Changing a nanobody against a DUF4359 domain-containing protein

The target is a DUF4359 domain-containing protein from Cyanophyceae: MKRLRRWGYPSVVKPQVVKAWGLSAMLGLSGAIALAGIISTPQAAQAYIERVTLFLSRGPEEDYETFLRRAEAITRAAVQRSFDTDLLMTEVIVVVVGENQGLSIPIMEVQVTRNEWRERPDPQYWARYYESAPRLLSF

The starting nanobody, numbered sequentially rather than by an antibody scheme: QVQLVESGGGLVQPGGSLRLSCAASRSISSLLFMGWYRQAPGKERESVASHIQDGHTSYADSVKGRFTISRDNAKNTVYLQMNSLKPEDTAVYYCTTLSYGRTKSSWGQGTQVTVSS

Modelled complex:
Amino acid sequence: MKRLRRWGYPSVVKPQVVKAWGLSAMLGLSGAIALAGIISTPQAAQAYIERVTLFLSRGPEEDYETFLRRAEAITRAAVQRSFDTDLLMTEVIVVVVGENQGLSIPIMEVQVTRNEWRERPDPQYWARYYESAPRLLSF
Amino acid sequence: QVQLVESGGGLVQPGGSLRLSCAASRSISSLLFMGWYRQAPGKERESVASHIQDGHTSYADSVKGRFTISRDNAKNTVYLQMNSLKPEDTAVYYCTTLSYGRTKSSWGQGTQVTVSS
């Protein structure tokens, strides 16, 4: 899952090197144990965006309004699932791709933050509908 | 604003091939959708081929197996390879794109394809 990219390299772990001498220790537990710590830098809080693409086929003789209502229903489920299954996810983008007669064309997009969705879990409120989609899909 | 310029149209005999190009004024690597459609004289516009950013492609039934949509992100160009051309493929071909967060597609001016003896 690819959402955000950090800049080009990870934090450098600065080694603290303790050179071990070849001392023979009697009864294993009397030896000096060198411990190299891994120092992780805390990452700043980041927006974690999930992008989800859903495919939805037209039903027999289904009109476009009914098709959109079905697209909104599957979008609602997808947004809720994304936030429920990944607590680090702060934003979700769902695109629904409609399918008709072999063609696949985007029909709508919902982009919401976790806070926006909590306040109004309504895909119809947040959706952007692609204006050319019914024509491009031959509805 | 994405400006689109189609090229590669022309006159070709039945059974021949053409490759259409759609040059974009901005990077196409982030576009959600790229598509081709056509309008024949006296007919409604129809979709021909679709390319979605994830690599998914789709085709109208009338062109499946004969047409291939592809893209070259380095050249900011979308292609339509048209093989085994038929007289019914005669039309003006248009390129279209859609960006994330937009509701309106961008359109080119079209390129004429004529298939005849």

All structures and shifts in binding here come from a computer's assessment of predicted interfaces, not from measurement.

1. What does L98P/K104Y do in the nanobody's CDR3 loop? Result: It is predicted to diminish binding sharply. In the starting design, L98 rests against target Y130 and K104 against target E131, but this candidate cannot be placed reliably. Proline may distort the loop, though either change could be responsible. The starting design remains the incumbent, the best so far.

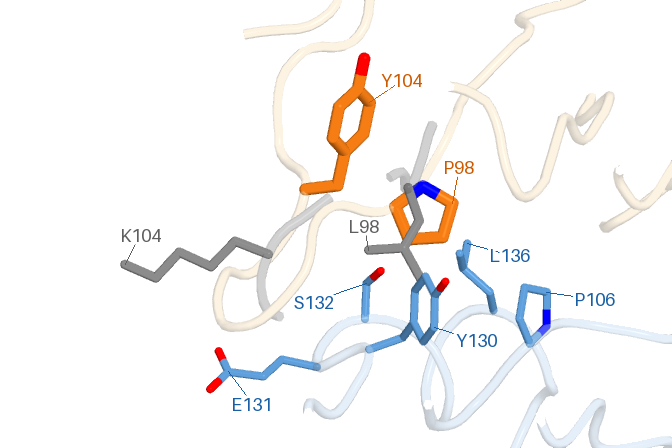
L98P/K104Y near target Y130 and E131, with old side chains gray, new ones orange and target residues blue. Only one of the repeated predictions is pictured each time, with dashes for its possible hydrogen bonds; the text follows the consensus of the predictions, so the two can differ.

2. How about R102P/T103G in the same loop? Result: The pair is computed to be strongly unfavorable. T103 lies against target R128 and Y129 and makes a backbone-to-backbone hydrogen bond with target E131. Glycine keeps none of this, and although P102 meets E131, the binder shifts. A rigid residue beside a very flexible one probably reshapes the loop.

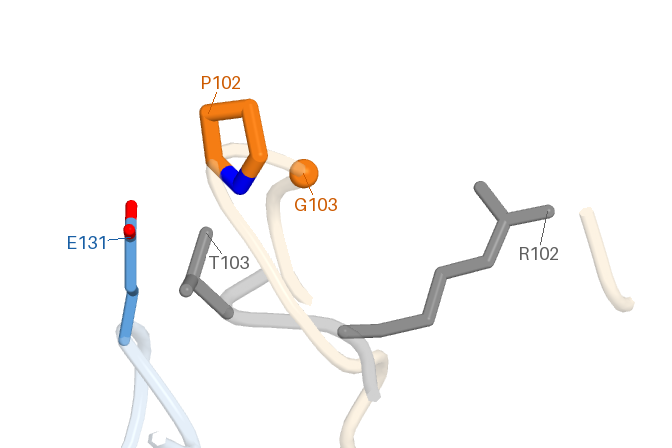
R102P/T103G beside target E131, with the old binder overlaid on the new pose.

3. What happens with F33Y/R102A, in CDR1 and CDR3? Result: Predicted binding is about the same, and the incumbent stays. Tyrosine covers target I105 and P106 as phenylalanine does. R102 only grazes target Y130, so alanine seems to give up little by making no lasting contact.

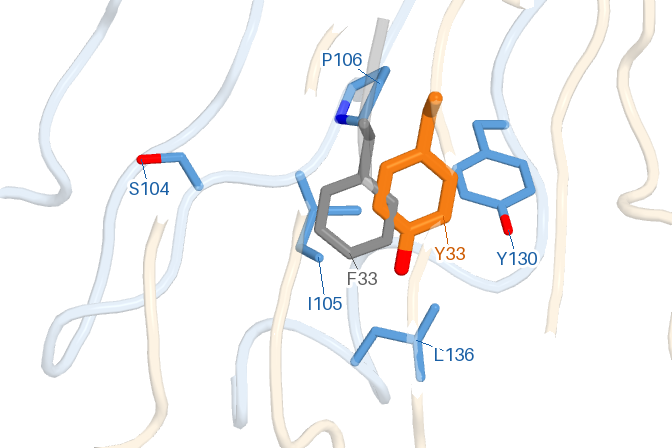
F33Y beside target I105 and P106.

4. And F33W/Y59I, in CDR1 and CDR2? Result: This is expected to reduce affinity. Tryptophan still covers target I105 and P106 and adds a hydrogen bond to the backbone of target S104, but binder H56 loses its own bond to S104. Binder position 59 stays peripheral. The larger ring may disturb its neighbors, though its effect is not isolated.

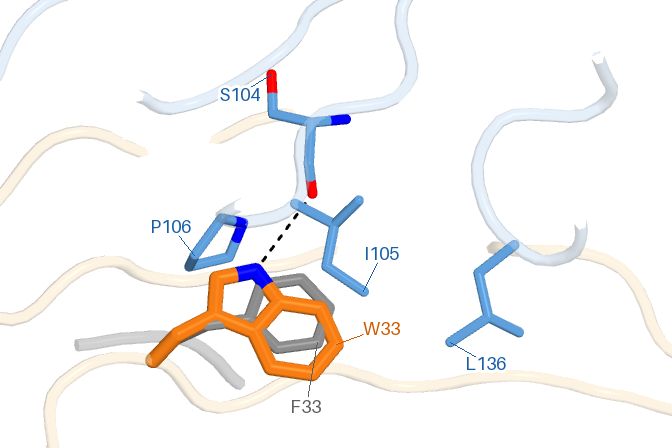
F33W with target S104, I105 and P106.

5. What follows from Y100K alone, in CDR3? Result: It is predicted to diminish binding greatly. Y100 leans on target V95, and with lysine no dependable binding arrangement emerges. A flexible, charged side chain is probably a poor cover for this hydrophobic strand surface.

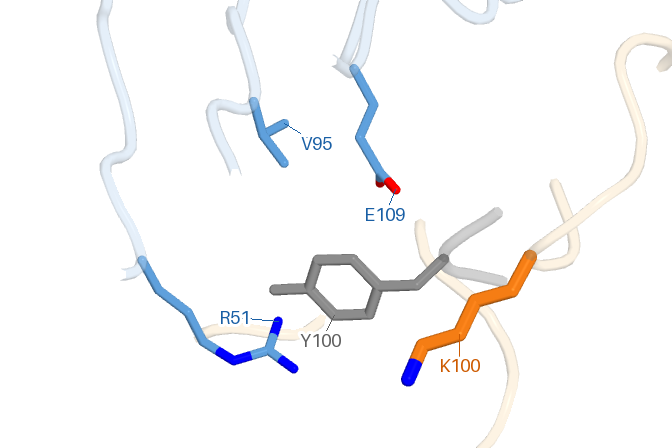
Y100K near target R51, V95 and E109.

6. How does CDR3 respond to G101D/T103D? Result: The changes are computed to be highly unfavorable. The backbone hydrogen bonds from G101 to target E109 and from T103 to target E131 both disappear, and D103 sits close to E131. Repulsion between acidic side chains is a likely contributor.

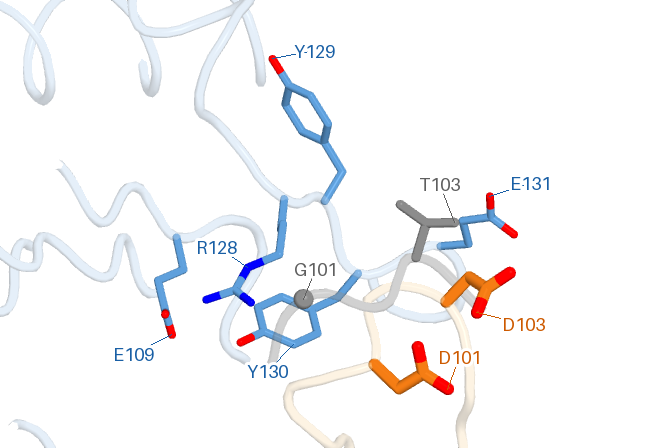
G101D/T103D with target E109, R128, Y129 and E131.

7. What comes of exchanging isomers in CDR2 and CDR3 with I52L/L98I? Result: Affinity is expected to hold level, so the incumbent stands. L52 keeps target V97 and trades target S104 for F55 and P106, while I98 keeps target Y130 and adds P106. Both remain hydrophobic, and the added contacts bring no evident gain.

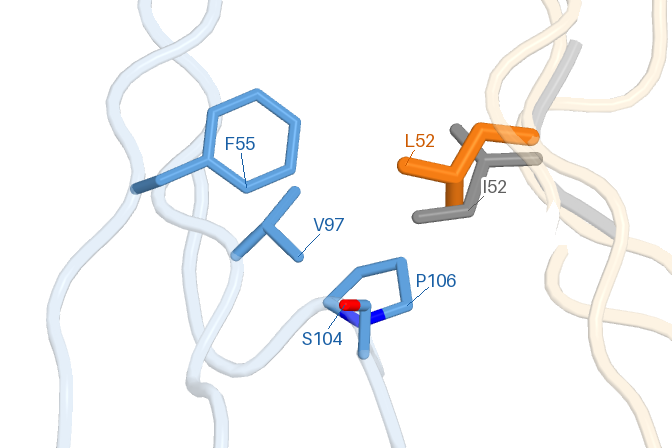
I52L among target F55, V97, S104 and P106.

8. What about L32F/D54L, in CDR1 and CDR2? Result: A large reduction in affinity is expected. F32 retains target V95 and P106 but loses Y130, and L54 gives up a faint contact with target T53. Binder Y100 and G101 also let go of target V95 and E109, respectively, suggesting that extra bulk at 32 may displace CDR3.

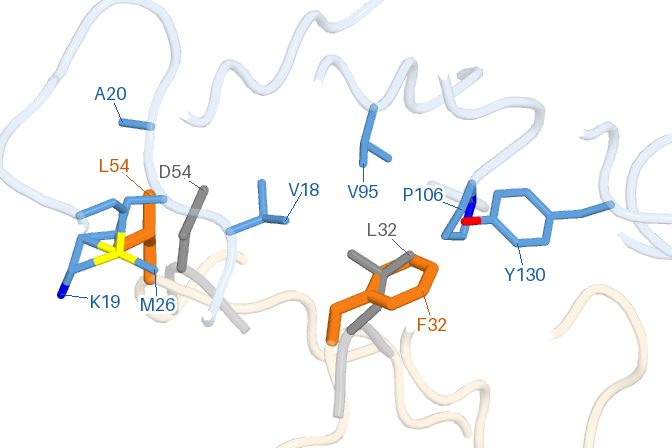
L32F/D54L with target V95, P106 and Y130, the old binder overlaid on the new pose.

9. What does S58L do in CDR2? Result: It is predicted to diminish binding severely. S58 nestles against target L103 and S104 and hydrogen-bonds to the latter's backbone. With leucine, no trustworthy complex is modelled. Its side chain cannot make that bond and is probably too large for the space.

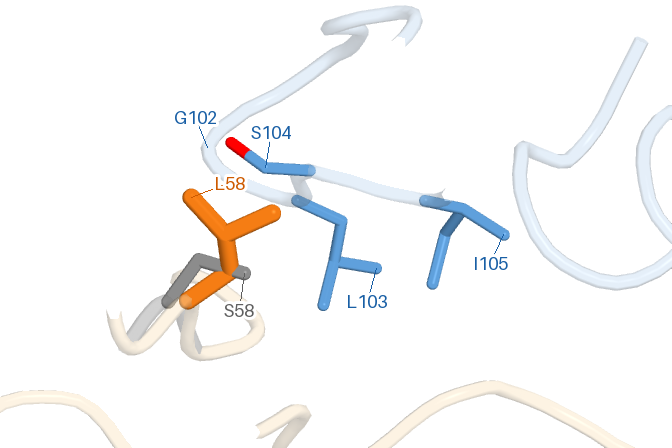
S58L near target L103 and S104, with the candidate overlaid on the earlier pose.

10. How does L32I fare in CDR1? Result: It is computed to be roughly neutral and is not kept. Isoleucine holds target V95 and P106 while losing Y130, so that last contact appears dispensable for this position.

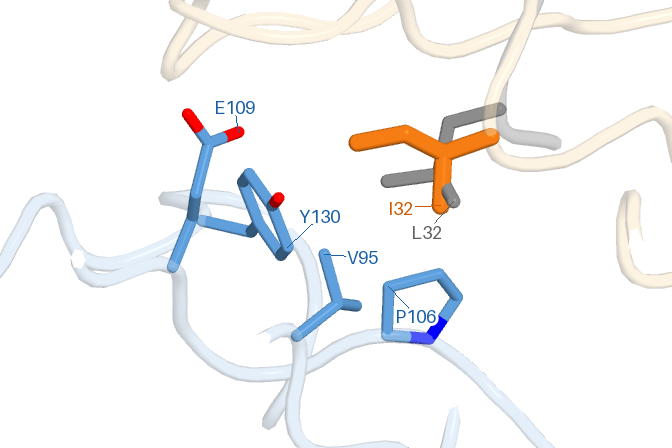
L32I with target V95, P106 and Y130.

11. What is the effect of T103S/S105P in CDR3? Result: The pair is expected to reduce affinity substantially. S103 leaves target R128 and Y129 but keeps the backbone bond to target E131 and adds another hydrogen bond to it. P105 presses on target S132, which serine only brushes. These contacts do not explain so large a loss, though proline may restrict the backbone.

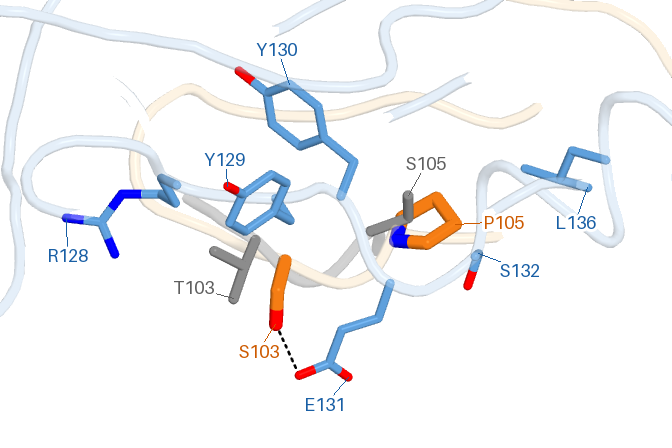
T103S/S105P alongside target R128, Y129, E131 and S132.

12. Where does S58P/L98M lead? Result: It is computed to be very unfavorable. M98 adds target I105 and P106 to its contact with Y130. P58, however, loses target L103, and the hydrogen bonds from binder positions 50, 56 and 58 to target S104 all vanish. Losing that network is the likelier cause.

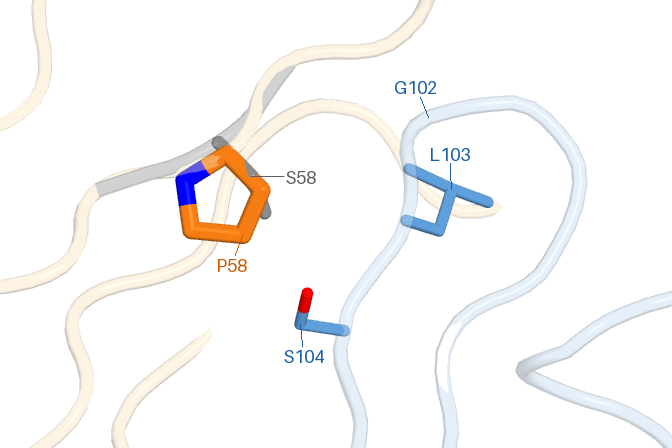
S58P near target L103 and S104, with the old binder overlaid on the new pose.

13. What do we get from F33M/T103S? Result: This candidate is predicted to boost binding and becomes the incumbent. M33 preserves the contacts with target I105 and P106. S103 keeps its backbone bond and lies against target E131 instead of R128 and Y129, while binder G101 gains a backbone hydrogen bond to target R128. Neither change can claim the credit alone, but proline now looks the likelier culprit in candidate 11.

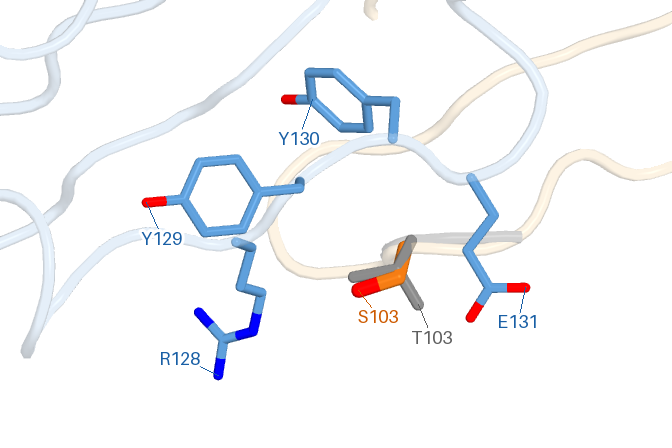
T103S with target R128, Y129 and E131.

14. What happens with S105N in CDR3? Result: It is expected to enhance affinity and is carried forward. Asparagine only skims target S132, as serine does, and now also L136. Nearby, binder S103 trades packing against target E131 for a further hydrogen bond to it and settles against target R128, so the benefit may be indirect.

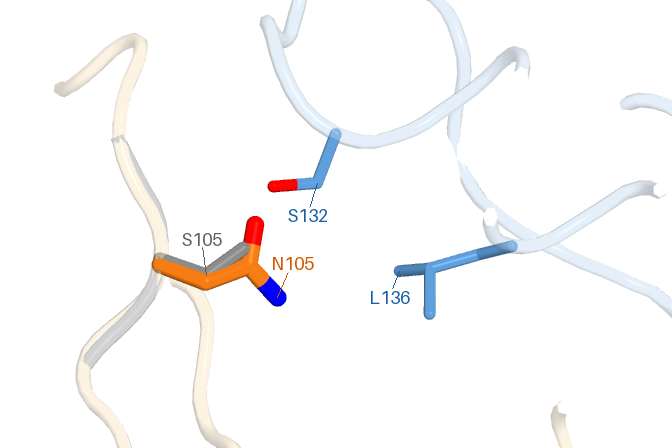
S105N near target S132 and L136, with the old binder overlaid on the new pose.

15. How about glycines in CDR1 and CDR3, S30G/N105G? Result: Predicted binding hardly moves, and the incumbent stays. Binder position 30 has no lasting contact either way, and G105 merely brushes target Y130. Binder S103 loses its newly gained contacts but bonds to the backbone of target Y129, so losses and gains may cancel.

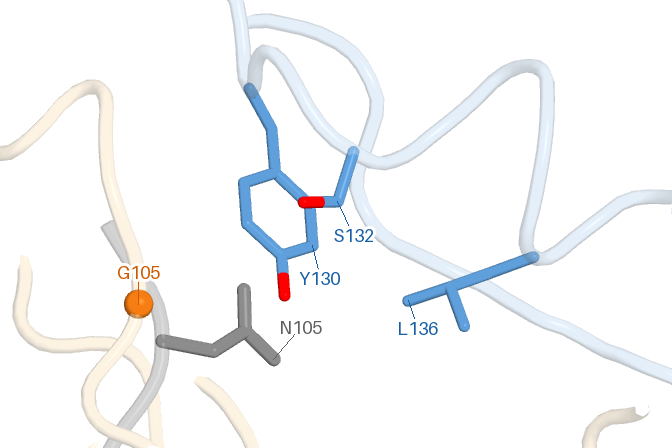
N105G with target Y130, S132 and L136.

16. What does Q53R/Y100S do in CDR2 and CDR3? Result: It is predicted to diminish binding steeply. Q53 lies against target W7, whereas R53 brings its positive charge near target R51. S100 hydrogen-bonds to target E109 but abandons the tyrosine's hold on target I93 and V95. Both repulsion and lost hydrophobic cover plausibly matter.

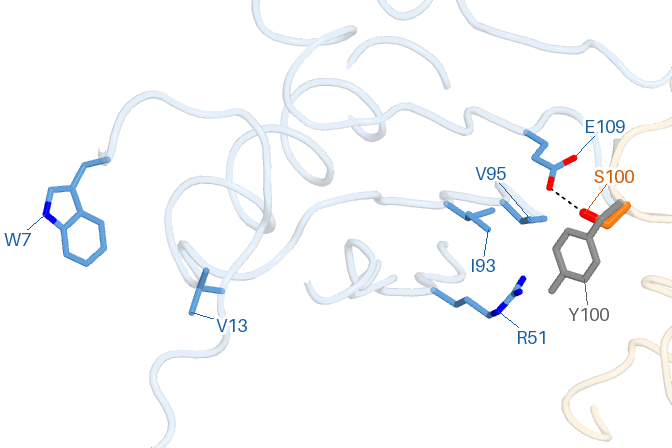
Y100S near target I93, V95 and E109.

17. And S30G/L98M? Result: The pair is computed to be favorable and joins the incumbent. Binder position 30 still makes no steady contact. M98 keeps leucine's contacts with target P106 and Y130 and also reaches I105 and A133. The longer, flexible side chain probably fills this hydrophobic patch better, although it is never tested alone.

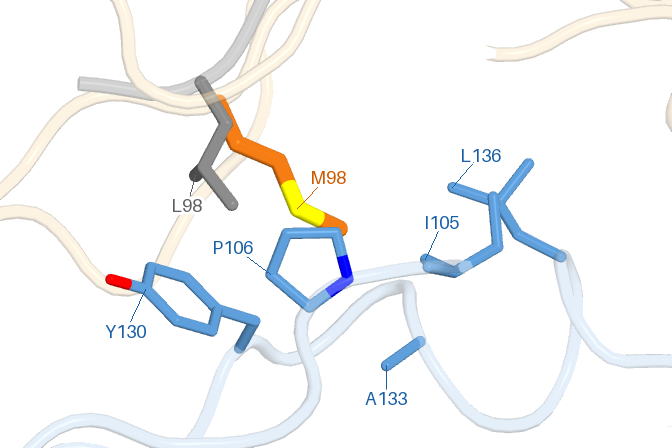
L98M among target I105, P106, Y130 and A133.

18. What comes of L32R/Y59L? Result: It is expected to reduce affinity greatly, and the incumbent stands. R32 forms a salt bridge with target E109, but approaches target R51 and forfeits leucine's contacts with V95, P106 and Y130. Binder Y100 loses its hydrophobic partners and G101 its bond to E109, while position 59 remains peripheral. The salt bridge apparently cannot repay these losses.

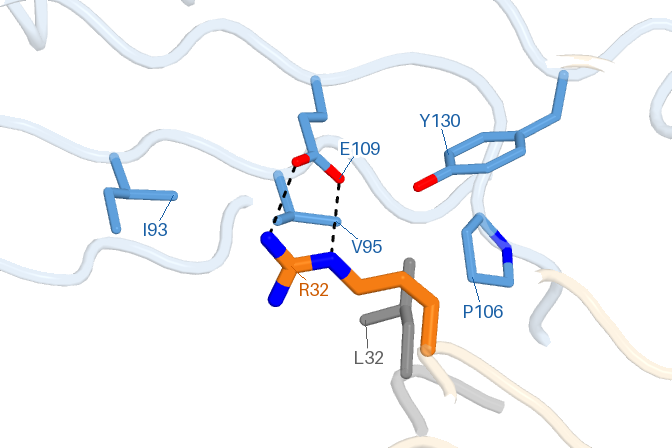
L32R with target V95, P106, E109 and Y130.

The best design overall is candidate 17, carrying S30G/F33M/L98M/T103S/S105N and predicted to bind far better than the start: QVQLVESGGGLVQPGGSLRLSCAASRSISGLLMMGWYRQAPGKERESVASHIQDGHTSYADSVKGRFTISRDNAKNTVYLQMNSLKPEDTAVYYCTTMSYGRSKNSWGQGTQVTVSS

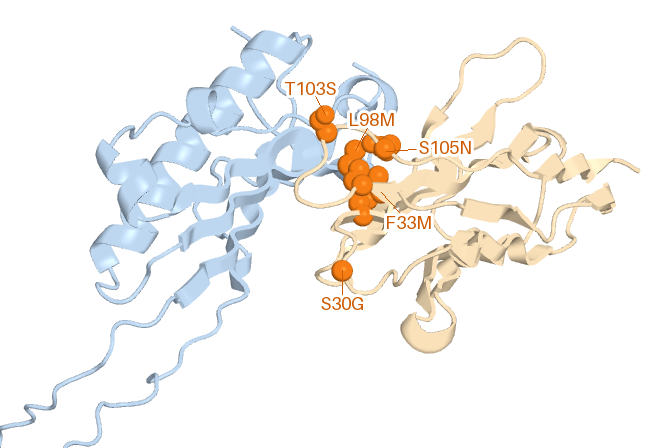
The whole final complex, with the target pale blue, the binder pale orange and side chains that differ from the start as orange spheres.

What, then, does this target want from a binder? The predictions favor hydrophobic cover for its strand residues I93, V95, V97, I105 and P106 and for nearby Y130. On the binder, that means leucine or isoleucine at 32 and 52, tyrosine at 100, and methionine at 33 and 98, though each methionine arrives with a second change.

They also favor two polar anchors. Binder S50, H56 and S58 hydrogen-bond to target S104. In CDR3, G101 bonds through its backbone to target E109 and R128, while a small S103 and a positive K104 hold target E131 by hydrogen bonds and a salt bridge. Asparagine suits binder position 105, at the edge of the interface.

The predictions argue against leucine at binder position 58 and lysine or serine at 100. From paired changes, they also caution against proline at 58 or in CDR3, a ring or a charge at 32, acidic residues near target E109 and E131, and positive ones near target R51.